Scientist: The target is an excisionase-family DNA binding domain protein from Caldicellulosiruptor: MENKKAYTVQEAAKLLSLGKTTIYELIWQNKLKHIKIGRKIIIPETAIQEFIVANTKTNKEWKEEEWNVSIKK

The starting antibody Fv, numbered sequentially along each chain, is: VH: QVQLVQSGAEVKKPGASVKVSCKASGYTFTDHDMHWVRQAPGQRPEWMGWIGIADGKTKYSQKFQDRVNLTRDTSASTVFMELINLRFEDTAIYYCIRDFDGGPWGQGTLVTVSS VL: EIVLTQSPLSLPVTLGQPASISCRSSQDYEDGDLALFLNWFQQRPGQSPRRLIYKGSNRDSGVPDRFSGSGSGTDFTLRISRVEAEDIGVYYCMQSMQAPPTFGQGTRLEIK

Predicted complex (target, then binder):
């Protein structure tokens, strides 16, 4: 792991294996903490770790629920 | 099919309150969020607020934050928008909208404020 | 707050001819990310707005392919390749990147 303490939206997206739009949505929803300085958004390392901890759950249940909704359509 | 069905039109006096409902169907209610927007006659739409359905967290426009309250009833798949201390300029069509990318929209609820 | 400025505000067109509507943002975040959250809506007379284009250039389900969205940075365009009578209405751009979400002033498209 790099010694980096803060990340851009693009860097956070890459680190979490998510799209940039998903990062912005998580920030909107108050699910991913951030620092806003003018037009710049910075995501602290601690925010990344807190996000991972808060959302480390049984992906099988989440994935099956979302998958089943899609299939039924 | 995804549907957002809003409560019917309302006529109110200045100083009163209105509570508009938006019932969702055709999707897992708690997997998506809800925005509220209003459109006064001849004007562009104006965002009022947002509610996270899963956790009930809200964000409000600075213009409305002292007068709007968003709630939801997950057992009824329904979001409520309450606007208090109504003024003549609050006359508008009020819409619920699912998710961040602006769709789908409810059919709209006309709220008329007149003395 | 991000201000969206549309031009023209009134757009008379001849049936079958192309039309273009411009939307310019007062600001963007770094690296042009506003484009990821730029949407276009059509509002026919007496109806609620209908989404045409979402997340920059994606056409919504059921939207004819004569509608397209493009742009980057702070400058965005909605194009109609061949205007039809059913296209009469007001068109809005909208950004959902930053609270508050904001709309352009609208462009009234009319058949001349």

Colleague: Every structure and binding effect here is computed, not measured.

Scientist: Take heavy D101W with light Y29N. Asp101 has no steady contact, while Tyr29 lies against target Tyr24, Lys36, Arg39 and Ile41. Does predicted binding go up, go down or stay flat?

Colleague: Up, so this mutant becomes the parent sequence. Asn29 hydrogen-bonds to target Tyr24, and light Glu30 trades its salt bridge with target Lys40 for a backbone hydrogen bond with Arg39. Trp101 makes no steady contact. The smaller Asn may let the light loop settle closer, though neither mutation is isolated.

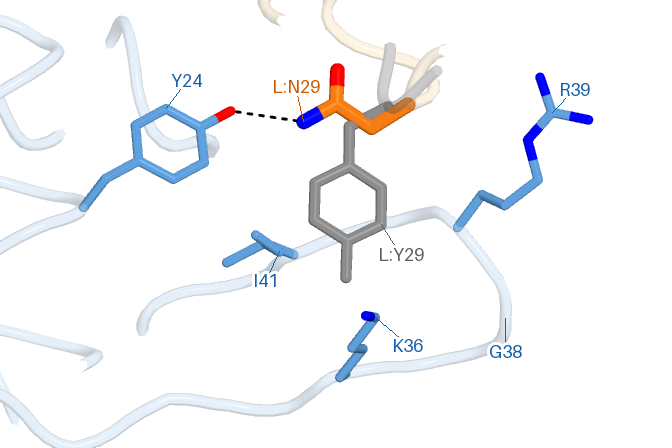
Light Y29N near target Tyr24, Lys36, Arg39 and Ile41, with the old side chain gray, the new one orange and target residues blue. Dashes in these pictures mark polar contacts in a single prediction; some don't hold up in repeat predictions, and the text doesn't count them.

Scientist: Light Asp31 grazes target Thr8, Val9, Lys20 and Tyr24, and light Gln98 grazes Trp28 and Lys36. Is D31E with Q98E harmful or helpful?

Colleague: Helpful, the predictions say, and both carry forward. Glu31 rests on target Thr8 and Val9, hydrogen-bonds to the Val9 and Gln10 backbone, and salt-bridges Lys20. Glu98 pairs with target Lys36. Extra reach and complementary charge probably help.

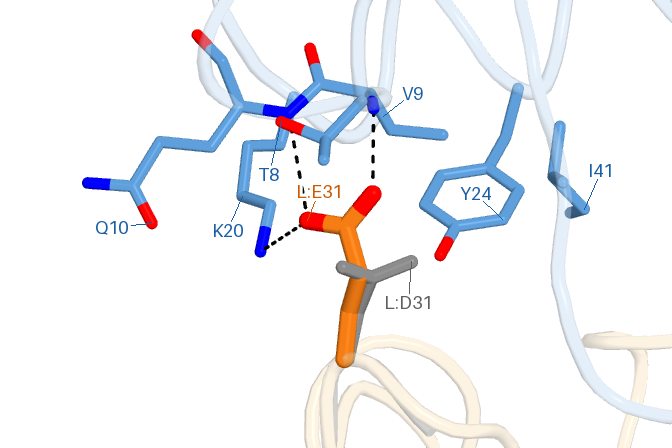
Light D31E near target Thr8, Val9, Gln10 and Lys20.

Scientist: Heavy Asp33 hydrogen-bonds to target Gln29, and light Pro101 sits against Trp28. With only heavy D33T and light P101Y, would binding stay the same?

Colleague: No, it is predicted to fall sharply. Both new residues scarcely reach those partners, the pose shifts, and heavy His35 and Trp47 lose target Trp28. Tyr may be too bulky there, or Thr a poor substitute for the carboxylate.

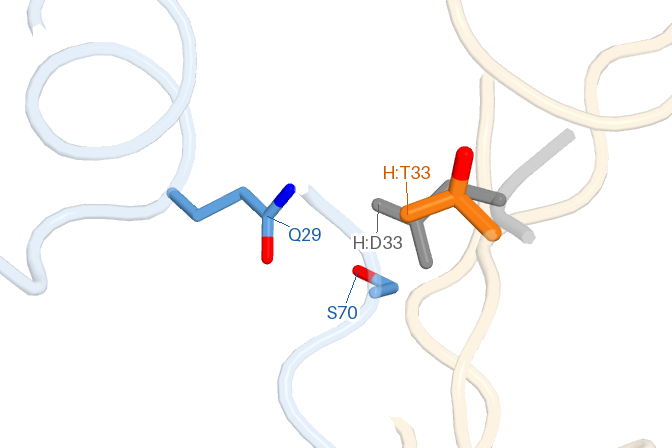
Heavy D33T near target Gln29.

Scientist: Heavy Lys57 brushes target Gln29 and Asn30, light Asp28 has a backbone hydrogen bond with Arg39, and light Phe37 contacts Thr21 and Tyr24. Which binds more strongly, the parent sequence or heavy K57R with light D28F and F37L?

Colleague: The parent sequence, by far, in the predictions. The mutant has no reliable pose, so contacts can't identify the cause.

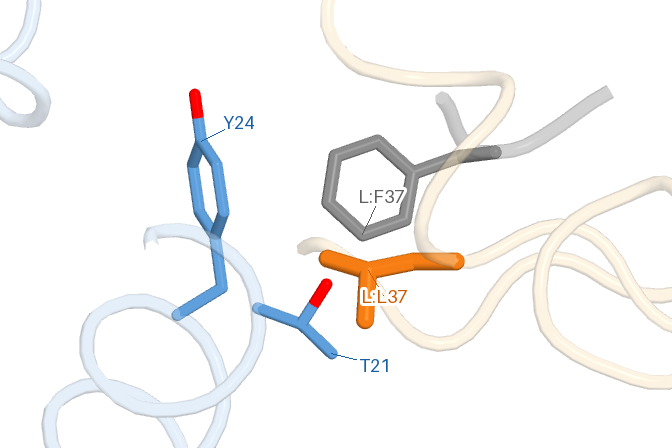
Light F37L near target Thr21 and Tyr24.

Scientist: Light Asn29 and Asp33 hydrogen-bond to target Tyr24, Asp33 also salt-bridges Lys20, and light Leu36 touches Lys20 and Thr21. Are N29D, D33S and L36F together a predicted improvement?

Colleague: No, a big step backward, with no dependable placement. Ser cannot form that salt bridge, which may contribute.

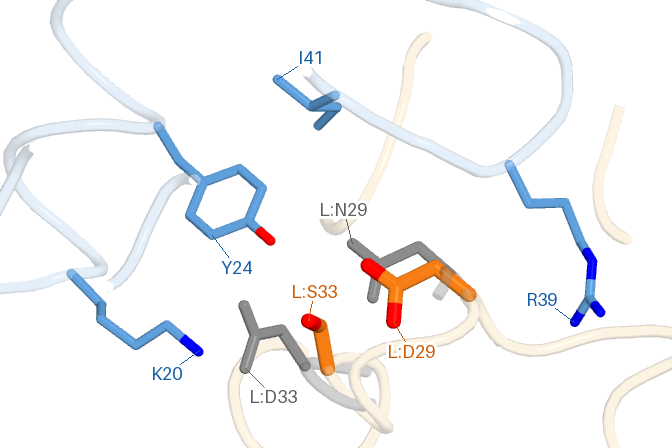
Light D33S and N29D, overlaid on the parent sequence's pose, near target Lys20, Tyr24 and Arg39.

Scientist: Heavy Trp50 covers target Trp28 and Gln29, light Gln27 leans on Arg39, and light Leu36 meets Lys20 and Thr21. Is binding lost with heavy W50M plus light Q27Y and L36Q?

Colleague: Yes, predicted binding declines steeply, and the pose is uncertain. Losing a broad ring against target Trp28 is one plausible cause.

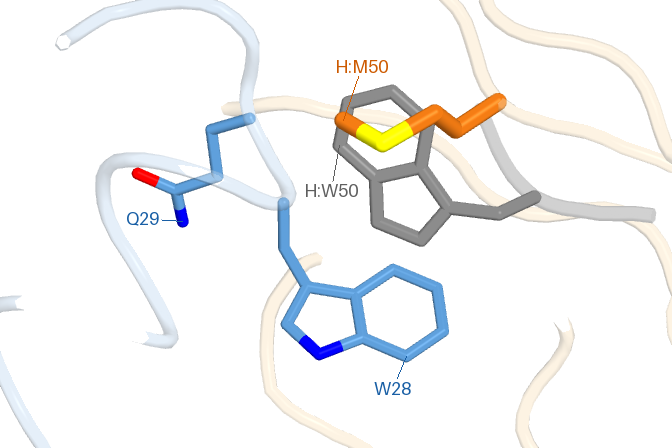
Heavy W50M near target Trp28 and Gln29.

Scientist: Next, heavy W101K with light E31P and A99L. Trp101 has no steady partner, Glu31 holds target Lys20 and the Val9 and Gln10 backbone, and Ala99 touches Trp28. Up, down or flat?

Colleague: Far down, as modelled, with no trustworthy pose. Pro lacks the carboxylate and constrains the loop, while Leu might crowd target Trp28.

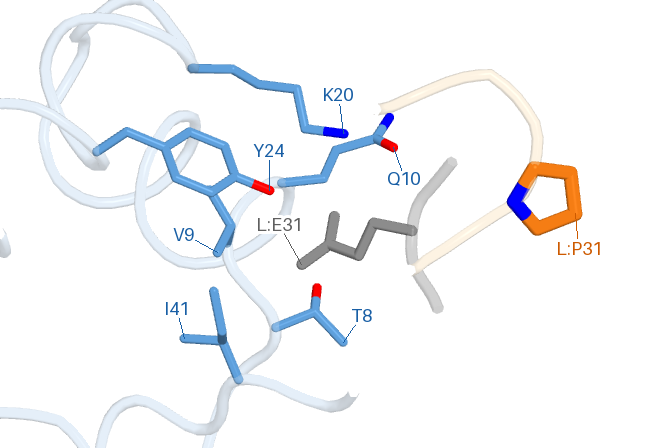
Light E31P, overlaid on the parent sequence's pose, near target Val9, Gln10 and Lys20.

Scientist: Heavy Lys59 lies along target Trp28 and hydrogen-bonds to its backbone, while light Gln27 touches Arg39. Does heavy K59V with light Q27D harm or help?

Colleague: It is predicted to do considerable harm. Asp27 gains a salt bridge with target Arg39, but Val59 hardly reaches Trp28. The new charge pair apparently cannot replace Lys's long reach and hydrogen bond.

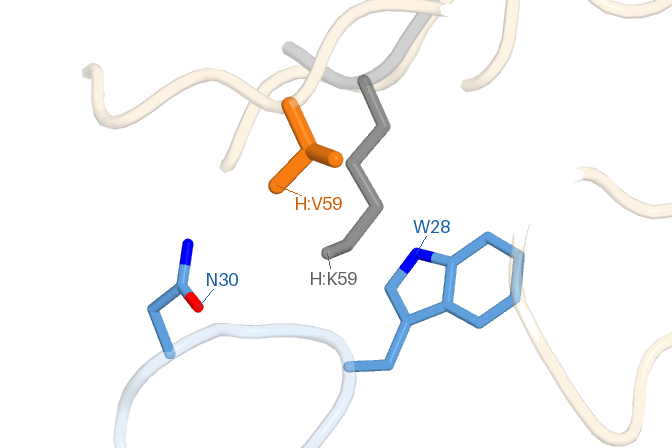
Heavy K59V near target Trp28 and Asn30.

Scientist: Light Gln27 meets target Arg39, light Met97 skims Tyr24, and light Pro101 contacts Trp28. Would Q27E, M97W and P101M leave binding unchanged?

Colleague: No, a large decrease is expected. Glu27 salt-bridges target Arg39 and Trp97 meets Tyr24, but Met101 has no steady contact, and light Glu30 loses its backbone bond to Arg39. The lost contacts may matter more than the added ones.

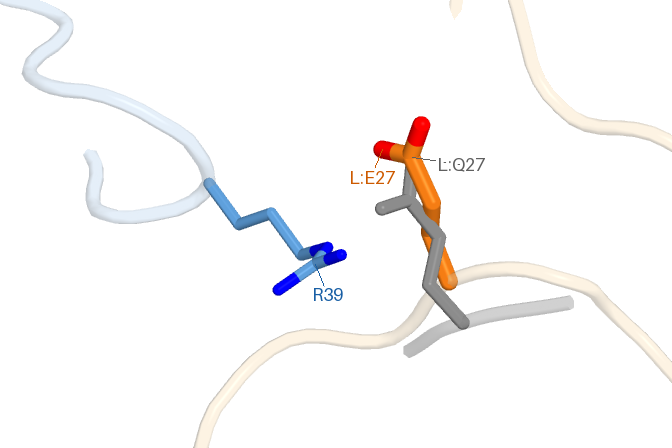
Light Q27E near target Arg39.

Scientist: Rank light N29E, F37L and A99L together against the parent sequence. Asn29 hydrogen-bonds to target Tyr24, Phe37 contacts Thr21 and Tyr24, and Ala99 touches Trp28.

Colleague: The parent sequence is predicted to be much stronger, and the mutant finds no convincing pose. Crowding by Leu99 is again possible but unproven.

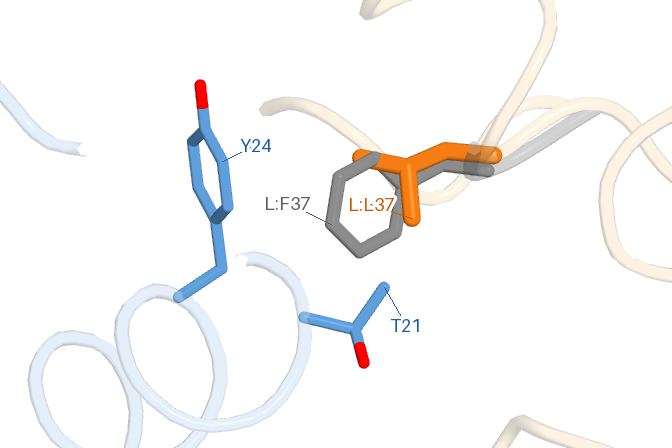
Light F37L, overlaid on the parent sequence's pose, near target Thr21 and Tyr24.

Scientist: Does light F37Y with A99M, at those same contacts with target Thr21, Tyr24 and Trp28, improve the prediction?

Colleague: No, it is much worse, and the placement is unreliable. Enlarging Ala99 has accompanied a large drop each time, suggesting little room, though the added hydroxyl at 37 could also hurt.

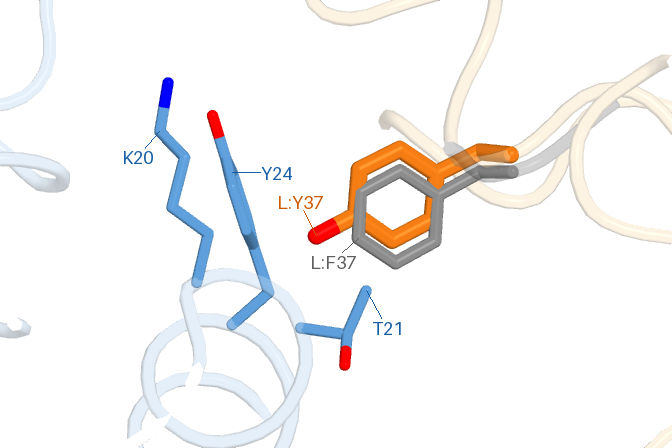
Light F37Y, overlaid on the parent sequence's pose, near target Lys20, Thr21 and Tyr24.

Scientist: Heavy Asp33 bonds to target Gln29, light Gln27 touches Arg39, and light Asp33 holds Lys20 and Tyr24. Is binding lost with heavy D33V plus light Q27V and D33Q?

Colleague: Yes, a heavy loss is predicted, with no credible pose. Val's side chain cannot hydrogen-bond and Gln has no charge, so either lost carboxylate could matter.

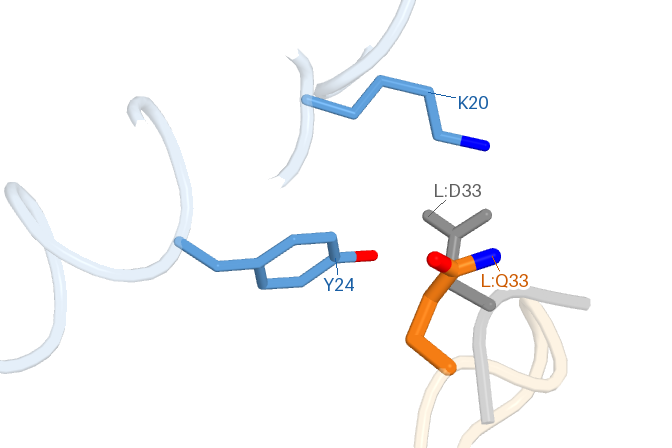
Light D33Q near target Lys20 and Tyr24.

Scientist: Consider heavy K59I with light E30Q and E31W. Lys59 holds target Trp28, Glu30 has a backbone bond and salt bridge with Arg39, and Glu31 engages Val9, Gln10 and Lys20. Up, down or flat?

Colleague: Sharply down in the model, with no settled pose. Removing acids that face a basic patch probably hurts, as may shortening heavy 59.

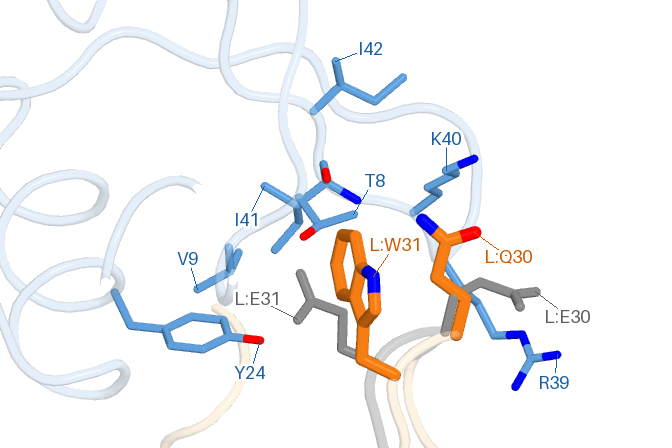
Light E31W and E30Q, overlaid on the parent sequence's pose, near target Thr8, Val9, Arg39 and Lys40.

Scientist: Heavy Met34 has no steady contact, light Phe37 meets target Thr21 and Tyr24, and light Pro101 meets Trp28. Is heavy M34F with light F37L and P101I harmful or helpful?

Colleague: Helpful, by prediction, making this the parent sequence. Leu37 keeps target Tyr24, Ile101 keeps Trp28, and Phe34 makes no steady contact. Heavy Phe100 regains target Trp28, while heavy Trp101 now touches Thr21 and hydrogen-bonds to Glu25. Subtle repacking may explain it. The earlier F37L mutants may therefore have suffered from their other mutations.

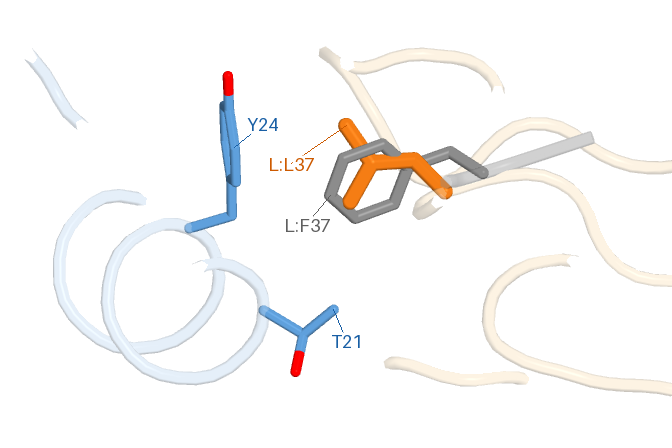
Light F37L near target Thr21 and Tyr24.

Scientist: Heavy Trp50 spans target Trp28 and Gln29, and heavy Phe100 spans Glu25 and Trp28. With only W50Y and F100H, would binding hold steady?

Colleague: No, it is computed to drop greatly. Tyr50 keeps only target Trp28, and His100 only Glu25. Heavy Asp33 and Trp101 lose their hydrogen bonds too. Smaller, more polar rings seem to fill this site poorly.

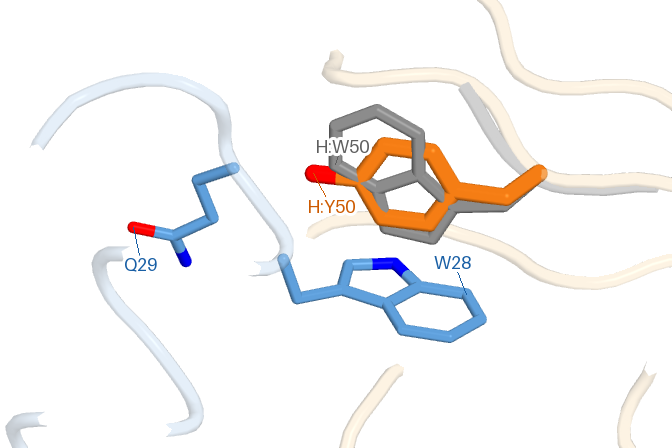
Heavy W50Y near target Trp28 and Gln29.

Scientist: Heavy Trp101 contacts target Thr21 and Glu25, and light Asn29 bonds to Tyr24. How does heavy W101S with light N29Y rank against the parent sequence?

Colleague: The parent sequence is predicted to bind more strongly. Ser101 makes no steady contact. Tyr29 recovers its starting contacts, but light Glu31 loses target Thr8 and Val9, perhaps displaced by the ring.

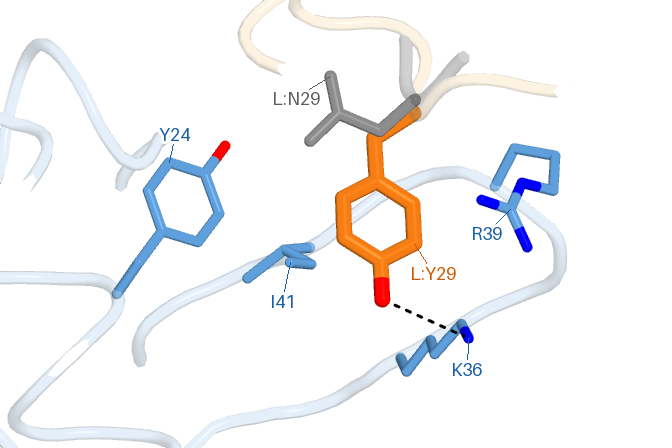
Light N29Y near target Tyr24, Lys36, Arg39 and Ile41.

Scientist: Which design comes out best?

Colleague: The one with heavy M34F and D101W and light Y29N, D31E, F37L, Q98E and P101I. It has a confident modelled interface and far better predicted binding than the start: VH: QVQLVQSGAEVKKPGASVKVSCKASGYTFTDHDFHWVRQAPGQRPEWMGWIGIADGKTKYSQKFQDRVNLTRDTSASTVFMELINLRFEDTAIYYCIRDFWGGPWGQGTLVTVSS VL: EIVLTQSPLSLPVTLGQPASISCRSSQDNEEGDLALLLNWFQQRPGQSPRRLIYKGSNRDSGVPDRFSGSGSGTDFTLRISRVEAEDIGVYYCMQSMEAPITFGQGTRLEIK

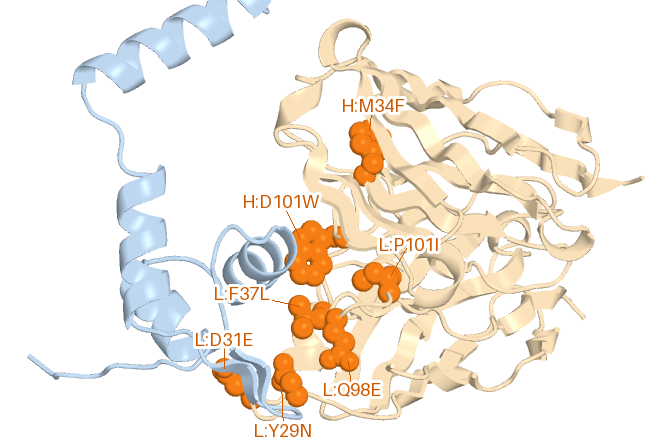
The final complex, with the target pale blue, the binder pale orange and mutated side chains as orange spheres.

Scientist: So what does this target want?

Colleague: The predictions favor enclosing target Trp28 with aromatics at heavy 35, 47, 50 and 100, long Lys at heavy 59, small Ala at light 99 and compact, nonpolar Ile at light 101. Heavy Asp33 and Trp101 supply hydrogen bonds to target Gln29 and Glu25.

They also favor light-chain acids facing basic target residues: Glu31 and Asp33 at Lys20, Glu98 at Lys36, and Glu30 along Arg39. Light Asn29 and Leu37 suit target Tyr24.

They disfavor removing those acids, shrinking heavy 50, 59 or 100, and enlarging light 99. An added salt bridge from light 27 does not rescue its mutants. Since the mutations always come in groups, each single-position preference remains an inference.